The target is a DUF86 domain-containing protein from unclassified Bacteroidota.

Target sequence: MQYLSEKDKFTLLAMLEAIDKIEIISAEIKSAEEFEKDFRFFDACMMNFIVLGEMTLRLSPAFLEKHSEVEWHKMRAFRNLVAHDYFGIDLAKVWDIIKLQLPPLKTKLKQITEN

Starting antibody Fv, numbered sequentially along each chain: VH: EVKLHQSGAELVNPGASVKISCKAPGYNELFEIFEWVKQRPGHGLEWIGEIADFLNMPNYNEKFKDKATFTADTSSNTAYMQLSSLTSDDSAVYYCAKQDKYYWGQGTTVTVSS VL: DIELTQSPSSMYASLGERVTITCKASQDDAYFFNWFQQKPGKSPKTLIYHRSTLKDGVPSRFSGSGSGQDYSLIISSLEFEDMGIYYCLQDYEVPLTFGGGTKLELK

Predicted structure:
């Protein structure tokens, strides 16, 4: 049995909520082209990606080590890229990340909460 | 150990440009991060910058912002670094590495003739 | 920027000796910290990533530890093939920064 600290548990749940918000927002959109056209949707998604990366940096190092099945470095790296060059981001490729990379990540994070 | 494959050594004139390639083996994920590192003879490792290959988004060390340009080709799982306006100070071995476990390339020696 | 102060810059050690190389970071980070070994004429080789995770194929005599600002690479019993230069790296934030290196030589 695996025990989470209260801080790590709340941080992980905040990450799952950020992913849920990205999924809800993107579900209203049918293509990368539509995603690029409406700043309200892509700004909201990008804000939640920043939250996801910030929460990763708040997780305890012991927690991150214990759950090495999650590619924590990708969330930290994405947050760093967004923070340095928001307007240079290729939103069509962000759309692909939302559709292809977020579902496996969500599954891994949920498995940690369920154990 | 799996290694990244870099393009071969370059002997170039001052003022020229070179483009170094770095190919990762196997299947590429949508979000890979390539690091570029400089090492002059007898010196330590110096971070030039990184690129998220799928996003084609670089972060440069400020020292190298006017020297290095990163690009990537996700379909071939290859990252590129172009070095411009070469001087003798640019003579070094250049390494690439892939985050987060840091699989390293074999290095590319660039020699700027005097 | 996070500055890494690596020490010692060079050292001599005997076979079988316990060796400790340290890096002090100018800010707290902890997880995103790495150790590399470099032999003459070769590319760096990863020993430790994620602060304390031993890379596959690296001998178990190597270990990493750290918290707050202080990080260590430990060789529990020095072997001849461990001679070389060791570097720490933080990849918590850009710009990524290396320590200055530690040259380890046989006494």
């Amino acid at each position: 049995m695996q025990y989470l600290s209260e801080k790590d548990k709340f941080t992980l749940l905040a990450m799952l909520e950020a992913i849920d918000k990205i999924e809800i927002i993107s579900a209203e959109i049918k293509s990368a082209e539509e995603f690029e056209k409406d700043f309200r949707f892509f700004d909201a998604c990008m804000m939640n990606f920043i939250v996801l990366g910030e929460m990763t940096l708040r997780l305890s190092p012991a927690f991150l080590e214990k759950h090495s099945e999650v590619e924590w470095h990708k969330m930290r790296a994405f947050r760093n890229l967004v923070a340095h060059d928001y307007f240079g981001i290729d939103l069509a490729k962000v759309w692909d990340i939302i559709k292809l990379q977020l579902p496996p990540l969500k599954t891994k994070l949920k498995q940690i909460t369920e154990n | 150990e799996v290694k990244l494959h870099q393009s071969g050594a370059e002997l170039v004139n001052p003022g020229a440009s070179v483009k170094i390639s770095c190919k990762a083996p196997g299947y590429n994920e949508l979000f890979e991060i390539f690091e570029w590192v400089k090492q002059r003879p007898g010196h330590g490792l110096e971070w030039i910058g990184e690129i998220a290959d799928f996003l084609n988004m670089p972060n440069y060390n400020e020292k190298f912002k006017d020297k290095a340009t990163f690009t990537a080709d996700t379909s071939s799982n290859t990252a590129y670094m172009q070095l411009s306006s070469l001087t003798s100070d640019d003579s070094a071995v250049y390494y690439c590495a892939k985050q987060d476990k840091y699989y390293w390339g074999q290095g590319t020696t660039v020699t700027v003739s005097s | 920027d996070i500055e890494l102060t690596q020490s010692p810059s060079s050292m001599y050690a005997s076979l079988g000796e316990r060796v400790t190389i340290t890096c002090k970071a100018s800010q707290d980070d902890a997880y995103f910290f790495n150790w590399f070994q470099q032999k003459p004429g070769k590319s760096p080789k990863t020993l430790i990533y994620h602060r304390s995770t031993l890379k596959d194929g690296v001998p178990s005599r190597f270990s990493g530890s750290g918290s707050g600002q202080d990080y260590s690479l430990i060789i529990s019993s020095l072997e001849f093939e461990d001679m070389g230069i060791y570097y720490c790296l933080q990849d918590y934030e850009v710009p990524l920064t290396f320590g200055g290196g530690t040259k380890l030589e046989l006494k």

All structures and outcomes here are computed, so each verdict reflects a prediction and not an assay.

In simulations of the complex, the light-chain D91G/Y92P variant is predicted to bind far less favorably than its parent, the best design so far. In the parent's CDR-L3, the Asp91 backbone hydrogen-bonds to the target's Arg76, and Tyr92 rests against the target's Leu57. The variant has no reliable modelled pose. A flexible glycine beside a rigid proline may reshape the loop, though neither swap can be blamed individually.

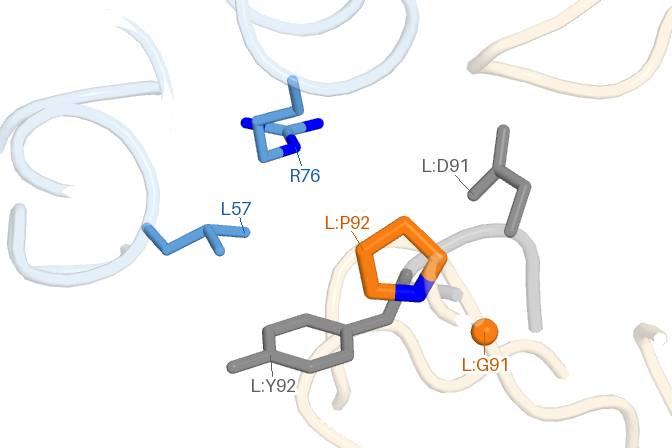
Light-chain D91G/Y92P near the target's Leu57 and Arg76, with old side chains in gray, new ones in orange and target residues in blue. These views use one predicted model apiece and draw its polar contacts as dashes; the text follows the consensus of the predictions, so the two can differ.

The heavy-chain M57A form is predicted to perform worse than the parent. Met57, in CDR-H2, lies across the target's Leu81, Asp85 and Ile89, whereas alanine only grazes Leu81 and Asp85. Heavy-chain Leu30, Phe31 and Leu55 each give up some hydrophobic contact too. Methionine's long, flexible side chain probably fills space that a methyl group leaves empty.

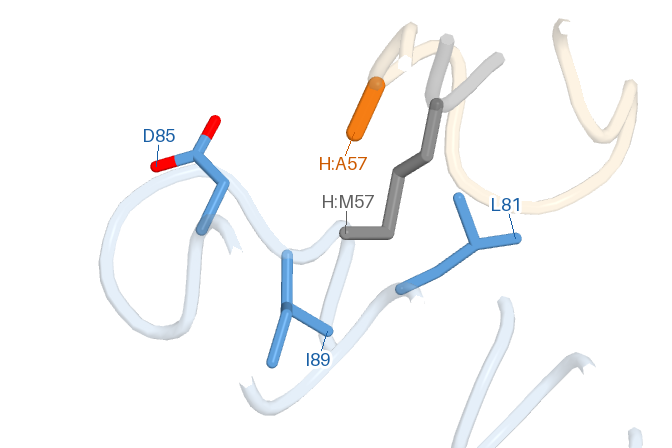
Heavy-chain M57A beside the target's Leu81, Asp85 and Ile89.

The variant pairing heavy-chain D100S with light-chain Y31F is expected to show much weaker binding than the parent. In CDR-H3, serine keeps Asp100's hydrogen bond to the target's His73 but no longer packs against it. In CDR-L1, phenylalanine holds on to the target's Leu64, Glu65 and Trp72 but loses Tyr31's contact with Pro61. These modest changes do not readily explain so large a drop.

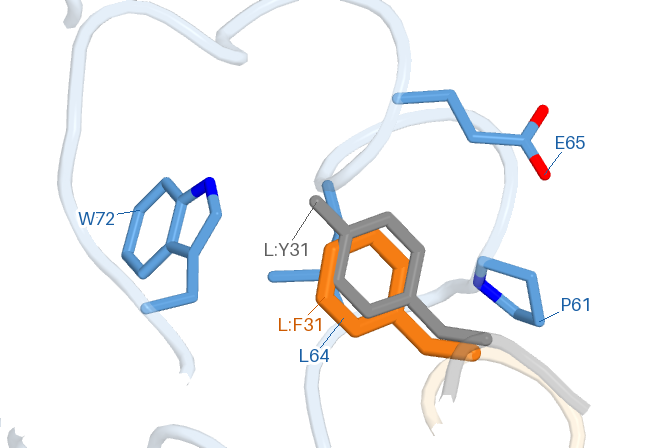
Light-chain Y31F with the target's Pro61, Leu64, Glu65 and Trp72.

Built into the parent, heavy-chain E29D/D100P roughly preserves modelled binding. Like the glutamate it replaces in CDR-H1, Asp29 forms a salt bridge with the target's Lys74 while sitting near the like-charged Glu71. Pro100 stays against the target's His73 without the hydrogen bond, suggesting that this bond is dispensable here. With no gain, the starting design remains the parent.

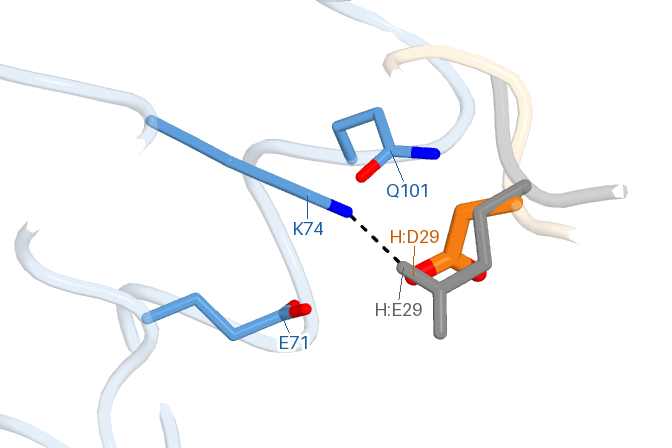
Heavy-chain E29D near the target's Glu71, Lys74 and Gln101.

In simulations, the light-chain R51E variant is predicted to bind less favorably than the parent. Arg51, in CDR-L2, makes a salt bridge with the target's Glu65. Reversing the charge breaks it, leaving Glu51 just brushing the target's Pro61. Light-chain Thr53 takes over from Ser52 in hydrogen-bonding to Glu65, but that apparently cannot make up for the lost pairing of opposite charges.

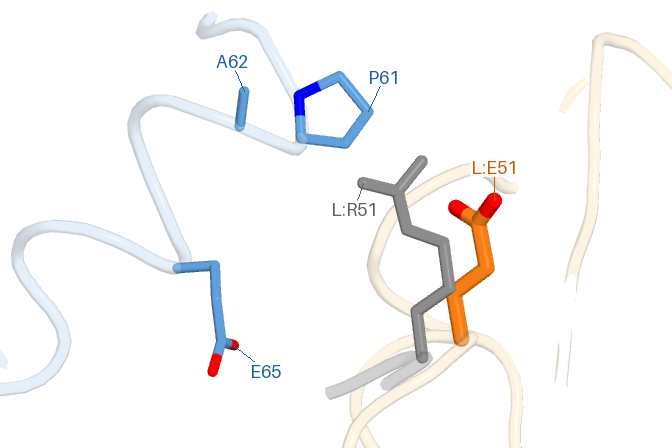
Light-chain R51E with the target's Pro61, Ala62 and Glu65.

Against the target, the light-chain F32Y form is computed to do worse than the parent. Phe32, in CDR-L1, nestles among the target's Leu57, Trp72, His73 and Arg76, and tyrosine keeps only Leu57 and Arg76. Across the interface, heavy-chain Phe31 also comes away from the target's Ala77, Phe78 and Leu81. A polar hydroxyl at the ring's tip may suit this site poorly and shift how the whole antibody sits.

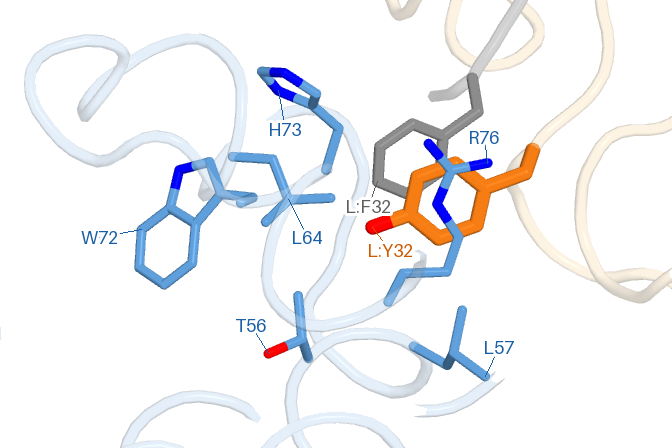
Light-chain F32Y among the target's Leu57, Trp72, His73 and Arg76.

The heavy-chain E29D/F54Y variant is predicted to show stronger binding than the parent. Asp29 again keeps the salt bridge to the target's Lys74. In CDR-H2, Tyr54 retains phenylalanine's backbone hydrogen bond to the target's Lys93 and its packing with Lys93 and Asp96. It loses touch with Ile97 but adds a hydrogen bond to Asp96, a natural partner for a hydroxyl. That bond is a plausible source of the gain, although F54Y is not tested alone. Both swaps carry forward into the new parent.

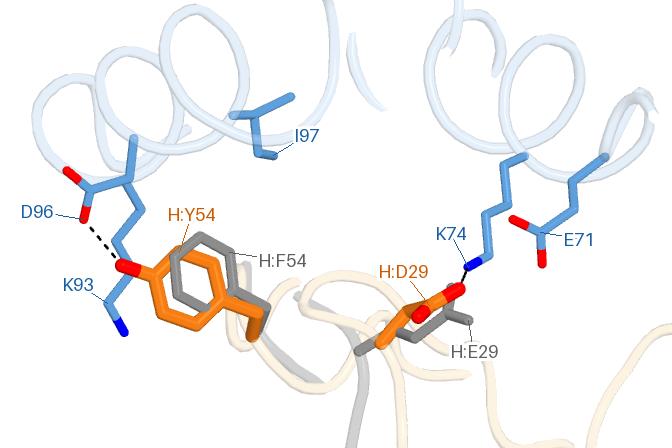
Heavy-chain E29D/F54Y with the target's Glu71, Lys74, Lys93, Asp96 and Ile97.

Introduced into this parent, light-chain Y31G greatly loosens modelled binding. The Tyr31 ring spreads over the target's Pro61, Leu64, Glu65 and Trp72, while glycine manages only a faint contact with Pro61. Neighboring light-chain Phe32 picks up the target's Leu64 but lets go of His73. Removing the ring probably leaves a gap that the rest of the loop cannot fill.

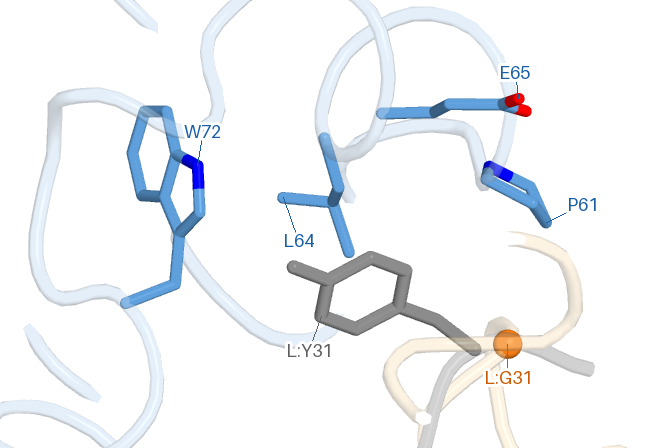
Light-chain Y31G beside the target's Pro61, Leu64, Glu65 and Trp72.

In simulations, heavy-chain L55F combined with light-chain L96Y is predicted to bind about as favorably as the parent. In CDR-H2, Phe55 keeps leucine's contacts with the target's Phe78, Lys93 and Ile97 and extends to Leu81 and Ile89. In CDR-L3, where Leu96 has no lasting contact, tyrosine just reaches the target's Arg76 and Asn80. Other contacts come and go: light-chain Asp91 gains a salt bridge to the target's Arg76, while heavy-chain Glu32 loses one to Lys74. The changes may cancel, and neither swap is kept.

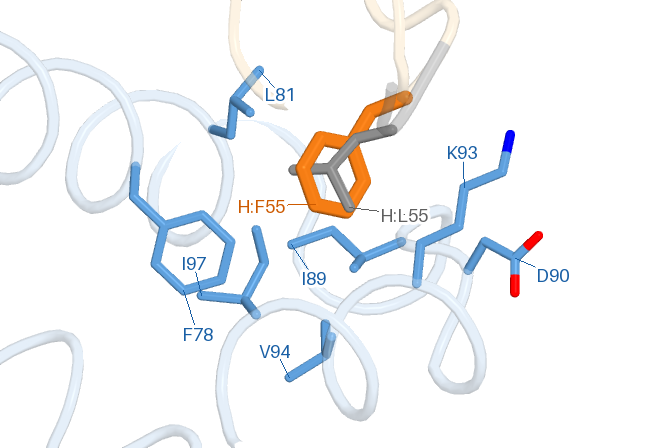
Heavy-chain L55F among the target's Phe78, Leu81, Ile89, Lys93 and Ile97.

The form carrying heavy-chain L30A and light-chain Y31L is predicted to perform far worse than the parent. In CDR-H1, Leu30 leans on the target's Asp96 and Leu100, but alanine only skims Gln101. Light-chain Leu31 holds none of tyrosine's contacts, and heavy-chain Phe31 and Leu55 lose some packing as well. Either swap could contribute, though the result fits the idea that light-chain position 31 needs a broad ring and not simply a hydrophobic side chain.

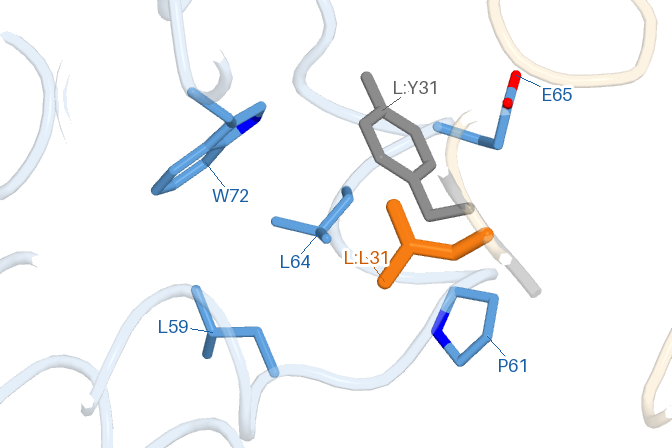
Light-chain Y31L near the target's Pro61, Leu64, Glu65 and Trp72.

On its own, light-chain L96Y is expected to show binding on par with the parent. The tyrosine again only grazes the target's Arg76 and Asn80, and the salt bridge from light-chain Asp91 to Arg76 reappears. This position seems to tolerate a ring without profiting from it, so the swap is dropped. The result also suggests that heavy-chain L55F added little in the earlier pair.

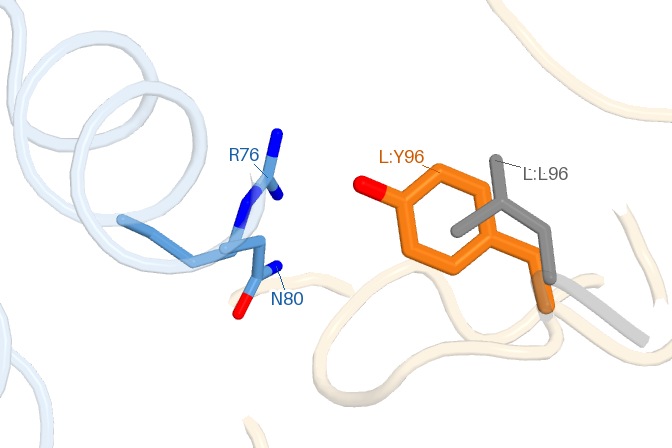
Light-chain L96Y beside the target's Arg76 and Asn80.

Engineered into the parent, heavy-chain P58W tightens predicted binding. Pro58, in CDR-H2, makes no consistent contact, and even tryptophan only brushes the target's Leu81 and Asp85. The gains appear around it: heavy-chain Ala52 meets the target's Leu81, Met57 reaches Val82, and Asn59 hydrogen-bonds to the Asn80 backbone. Meanwhile heavy-chain Phe31 loses its contact with Leu81, and both it and Glu32 lose polar bonds to the target's Lys74. Replacing the rigid proline may let CDR-H2 settle more closely against the target. This variant becomes the parent.

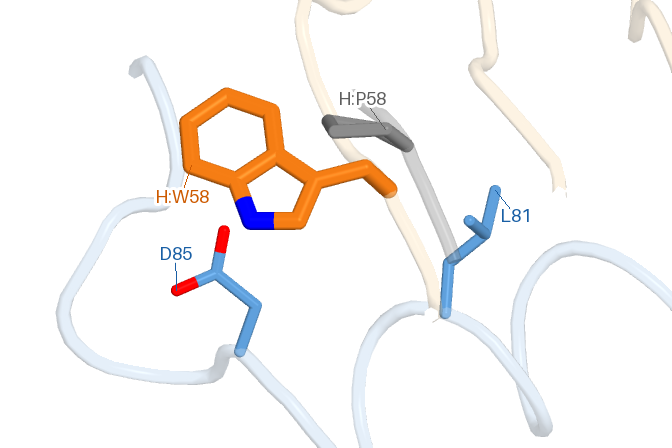
Heavy-chain P58W near the target's Leu81 and Asp85.

In simulations, heavy-chain Y54W together with light-chain V94I is predicted to bind less favorably than the new parent. Trp54 keeps the backbone bond to the target's Lys93 and lies against Lys93, Asp96 and Ile97, but lacks tyrosine's hydrogen bond to Asp96. In CDR-L3, Val94 touches the target's Asn80 and His84, and isoleucine retains only His84. Heavy-chain Asn59 also loses its bond to Asn80. The added bulk may be costing polar contacts, though the effects of the swaps cannot be separated.

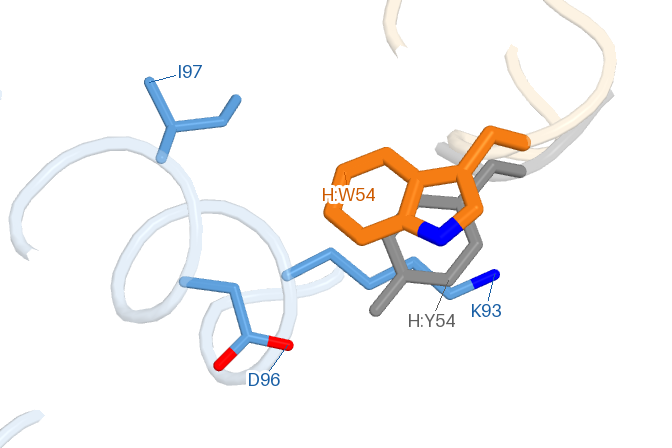
Heavy-chain Y54W with the target's Lys93, Asp96 and Ile97.

Against the target, the form with heavy-chain L30Q and light-chain R51T is computed to fare much worse than the parent. Leu30 now rests on the target's Gln101, which the more polar glutamine hardly reaches. Thr51 is short and uncharged, and loses the salt bridge to the target's Glu65 with nothing in its place. That echoes R51E, but the change at heavy-chain position 30 may share the blame.

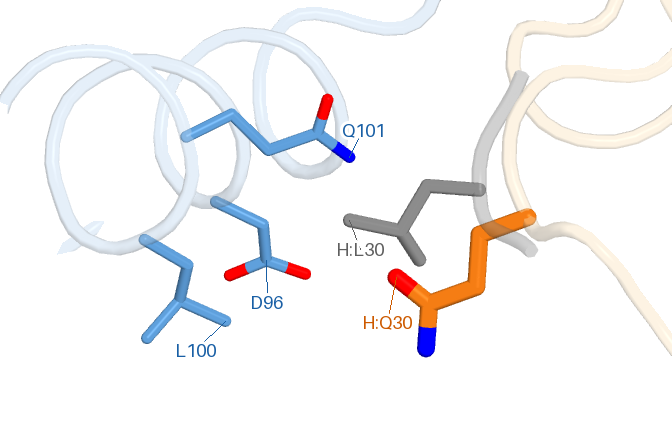
Heavy-chain L30Q near the target's Asp96, Leu100 and Gln101.

The light-chain F32W variant is predicted to bind on par with the parent. Tryptophan keeps phenylalanine's contacts with the target's Leu57, Trp72, His73 and Arg76 and adds Leu64. In exchange, light-chain Tyr31 leaves Trp72, and light-chain Asp91 loses its salt bridge to Arg76. Since a larger ring fits, tyrosine's trouble here more likely came from its hydroxyl than from size alone. The parent keeps Phe32.

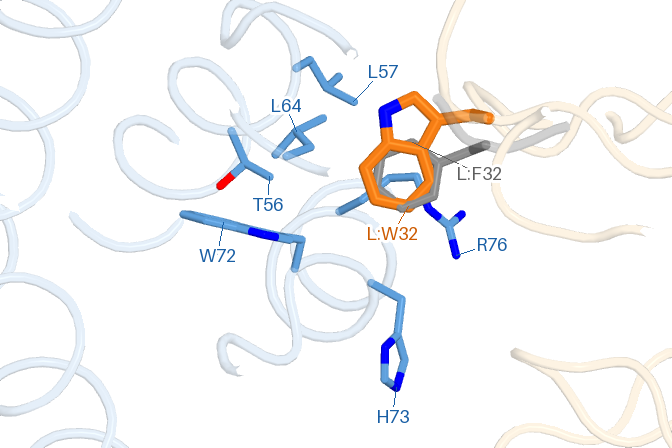
Light-chain F32W among the target's Leu57, Leu64, Trp72, His73 and Arg76.

Placed in the parent, heavy-chain A52I loosens modelled binding. Ala52, in CDR-H2, touches the target's Leu81, and isoleucine adds Ala77. New contacts form elsewhere too, including a salt bridge from heavy-chain Glu50 to the target's Arg76. However, heavy-chain Met57 loses the target's Val82, and Asn59 loses both Asn80 and His84. The branched side chain may prop the loop away, undoing much of the fit that came with P58W.

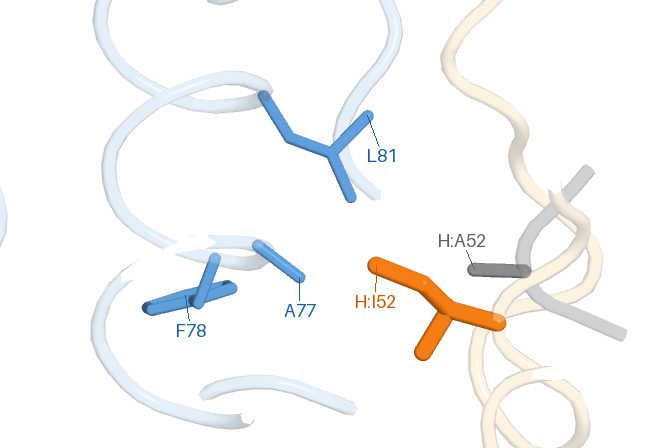
Heavy-chain A52I beside the target's Ala77, Phe78 and Leu81.

In simulations, heavy-chain L55I with light-chain Y31F is predicted to bind about as favorably as the parent. Ile55 keeps leucine's contact with the target's Phe78, adds Ile89 and forms a backbone-to-backbone hydrogen bond with Asp90. Heavy-chain Asn56 gains a bond to the target's Gly88 backbone, while Tyr54 loses its bonds to Lys93 and Asp96. Light-chain Phe31 covers the target's Pro61, Leu64 and Glu65 but not Trp72. Phenylalanine can thus be tolerated here in some settings, despite the earlier drop alongside heavy-chain D100S. Neither swap is carried forward.

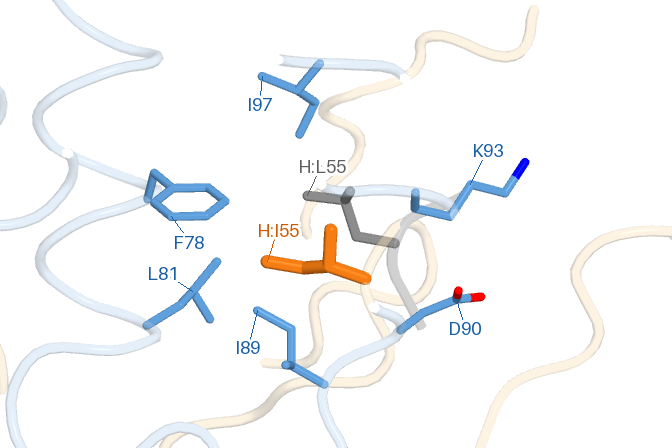
Heavy-chain L55I among the target's Phe78, Ile89, Asp90 and Lys93.

The form combining heavy-chain W58N and light-chain F32W is expected to perform on a par with the parent. Asn58 trades tryptophan's glancing contacts for a backbone hydrogen bond to the target's Asp85. Trp32 touches the same target residues as phenylalanine, again at the expense of light-chain Tyr31's contact with Trp72 and Asp91's salt bridge. Because F32W alone changes little, asparagine seems to serve about as well as tryptophan, hinting that the benefit at position 58 comes from removing proline. The parent stands.

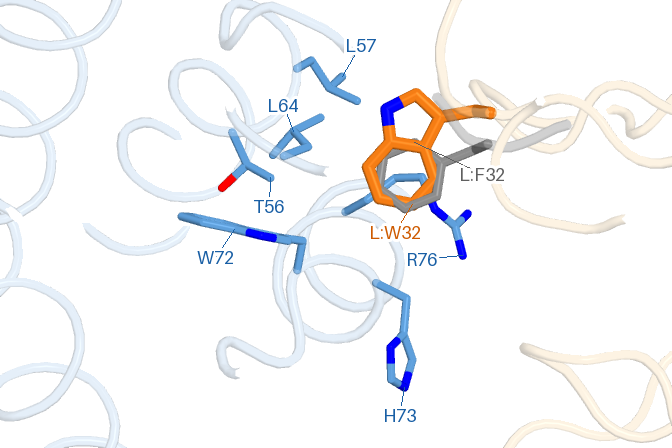
Light-chain F32W with the target's Leu57, Trp72, His73 and Arg76.

The best design overall carries heavy-chain E29D/F54Y/P58W with the light chain unchanged. It has a confidently modelled interface and is predicted to bind far better than the starting antibody.

Final sequence: VH: EVKLHQSGAELVNPGASVKISCKAPGYNDLFEIFEWVKQRPGHGLEWIGEIADYLNMWNYNEKFKDKATFTADTSSNTAYMQLSSLTSDDSAVYYCAKQDKYYWGQGTTVTVSS VL: DIELTQSPSSMYASLGERVTITCKASQDDAYFFNWFQQKPGKSPKTLIYHRSTLKDGVPSRFSGSGSGQDYSLIISSLEFEDMGIYYCLQDYEVPLTFGGGTKLELK

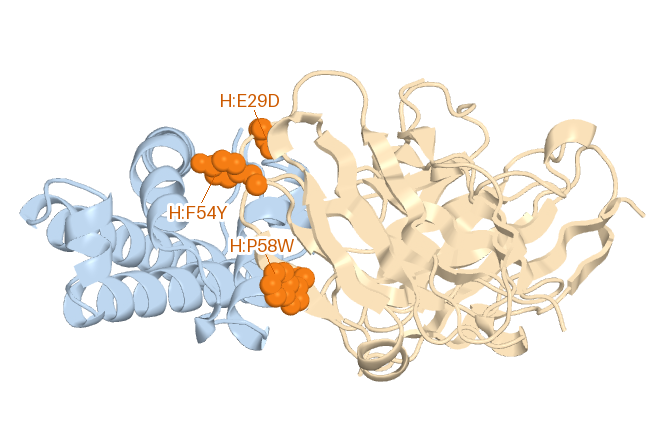
The whole final complex, with the target in pale blue, the antibody in pale orange and side chains that differ from the start as orange spheres.

On the light chain, the predictions favor aromatic rings at positions 31 and 32, covering the target's Leu57, Pro61, Leu64 and Trp72. Tyrosine is the safest choice at 31, while phenylalanine or tryptophan suits 32. They also favor a positively charged Arg51 facing the target's Glu65, and keeping Asp91 and Tyr92 beside the target's Arg76 and Leu57.

On the heavy chain, they favor a small Ala52 and a long, hydrophobic Met57 around the target's Leu81, followed by tryptophan or asparagine in place of proline at 58. The best design also has an acidic residue at 29 for the target's Lys74 and a tyrosine at 54 for Lys93 and Asp96, though these are only supported as a pair. Leu30 is worth keeping, with the caveat that it is never changed alone. Heavy-chain position 55 accepts several hydrophobic side chains.

The predictions argue against removing the ring at light-chain 31, adding a hydroxyl at light-chain 32, reversing the charge at light-chain 51, or putting glycine and proline together at light-chain 91 and 92. They also disfavor enlarging heavy-chain 52 or trimming heavy-chain 57. Extra contacts from one side chain are often offset by losses nearby, so a swap is best judged by what it does to the whole interface.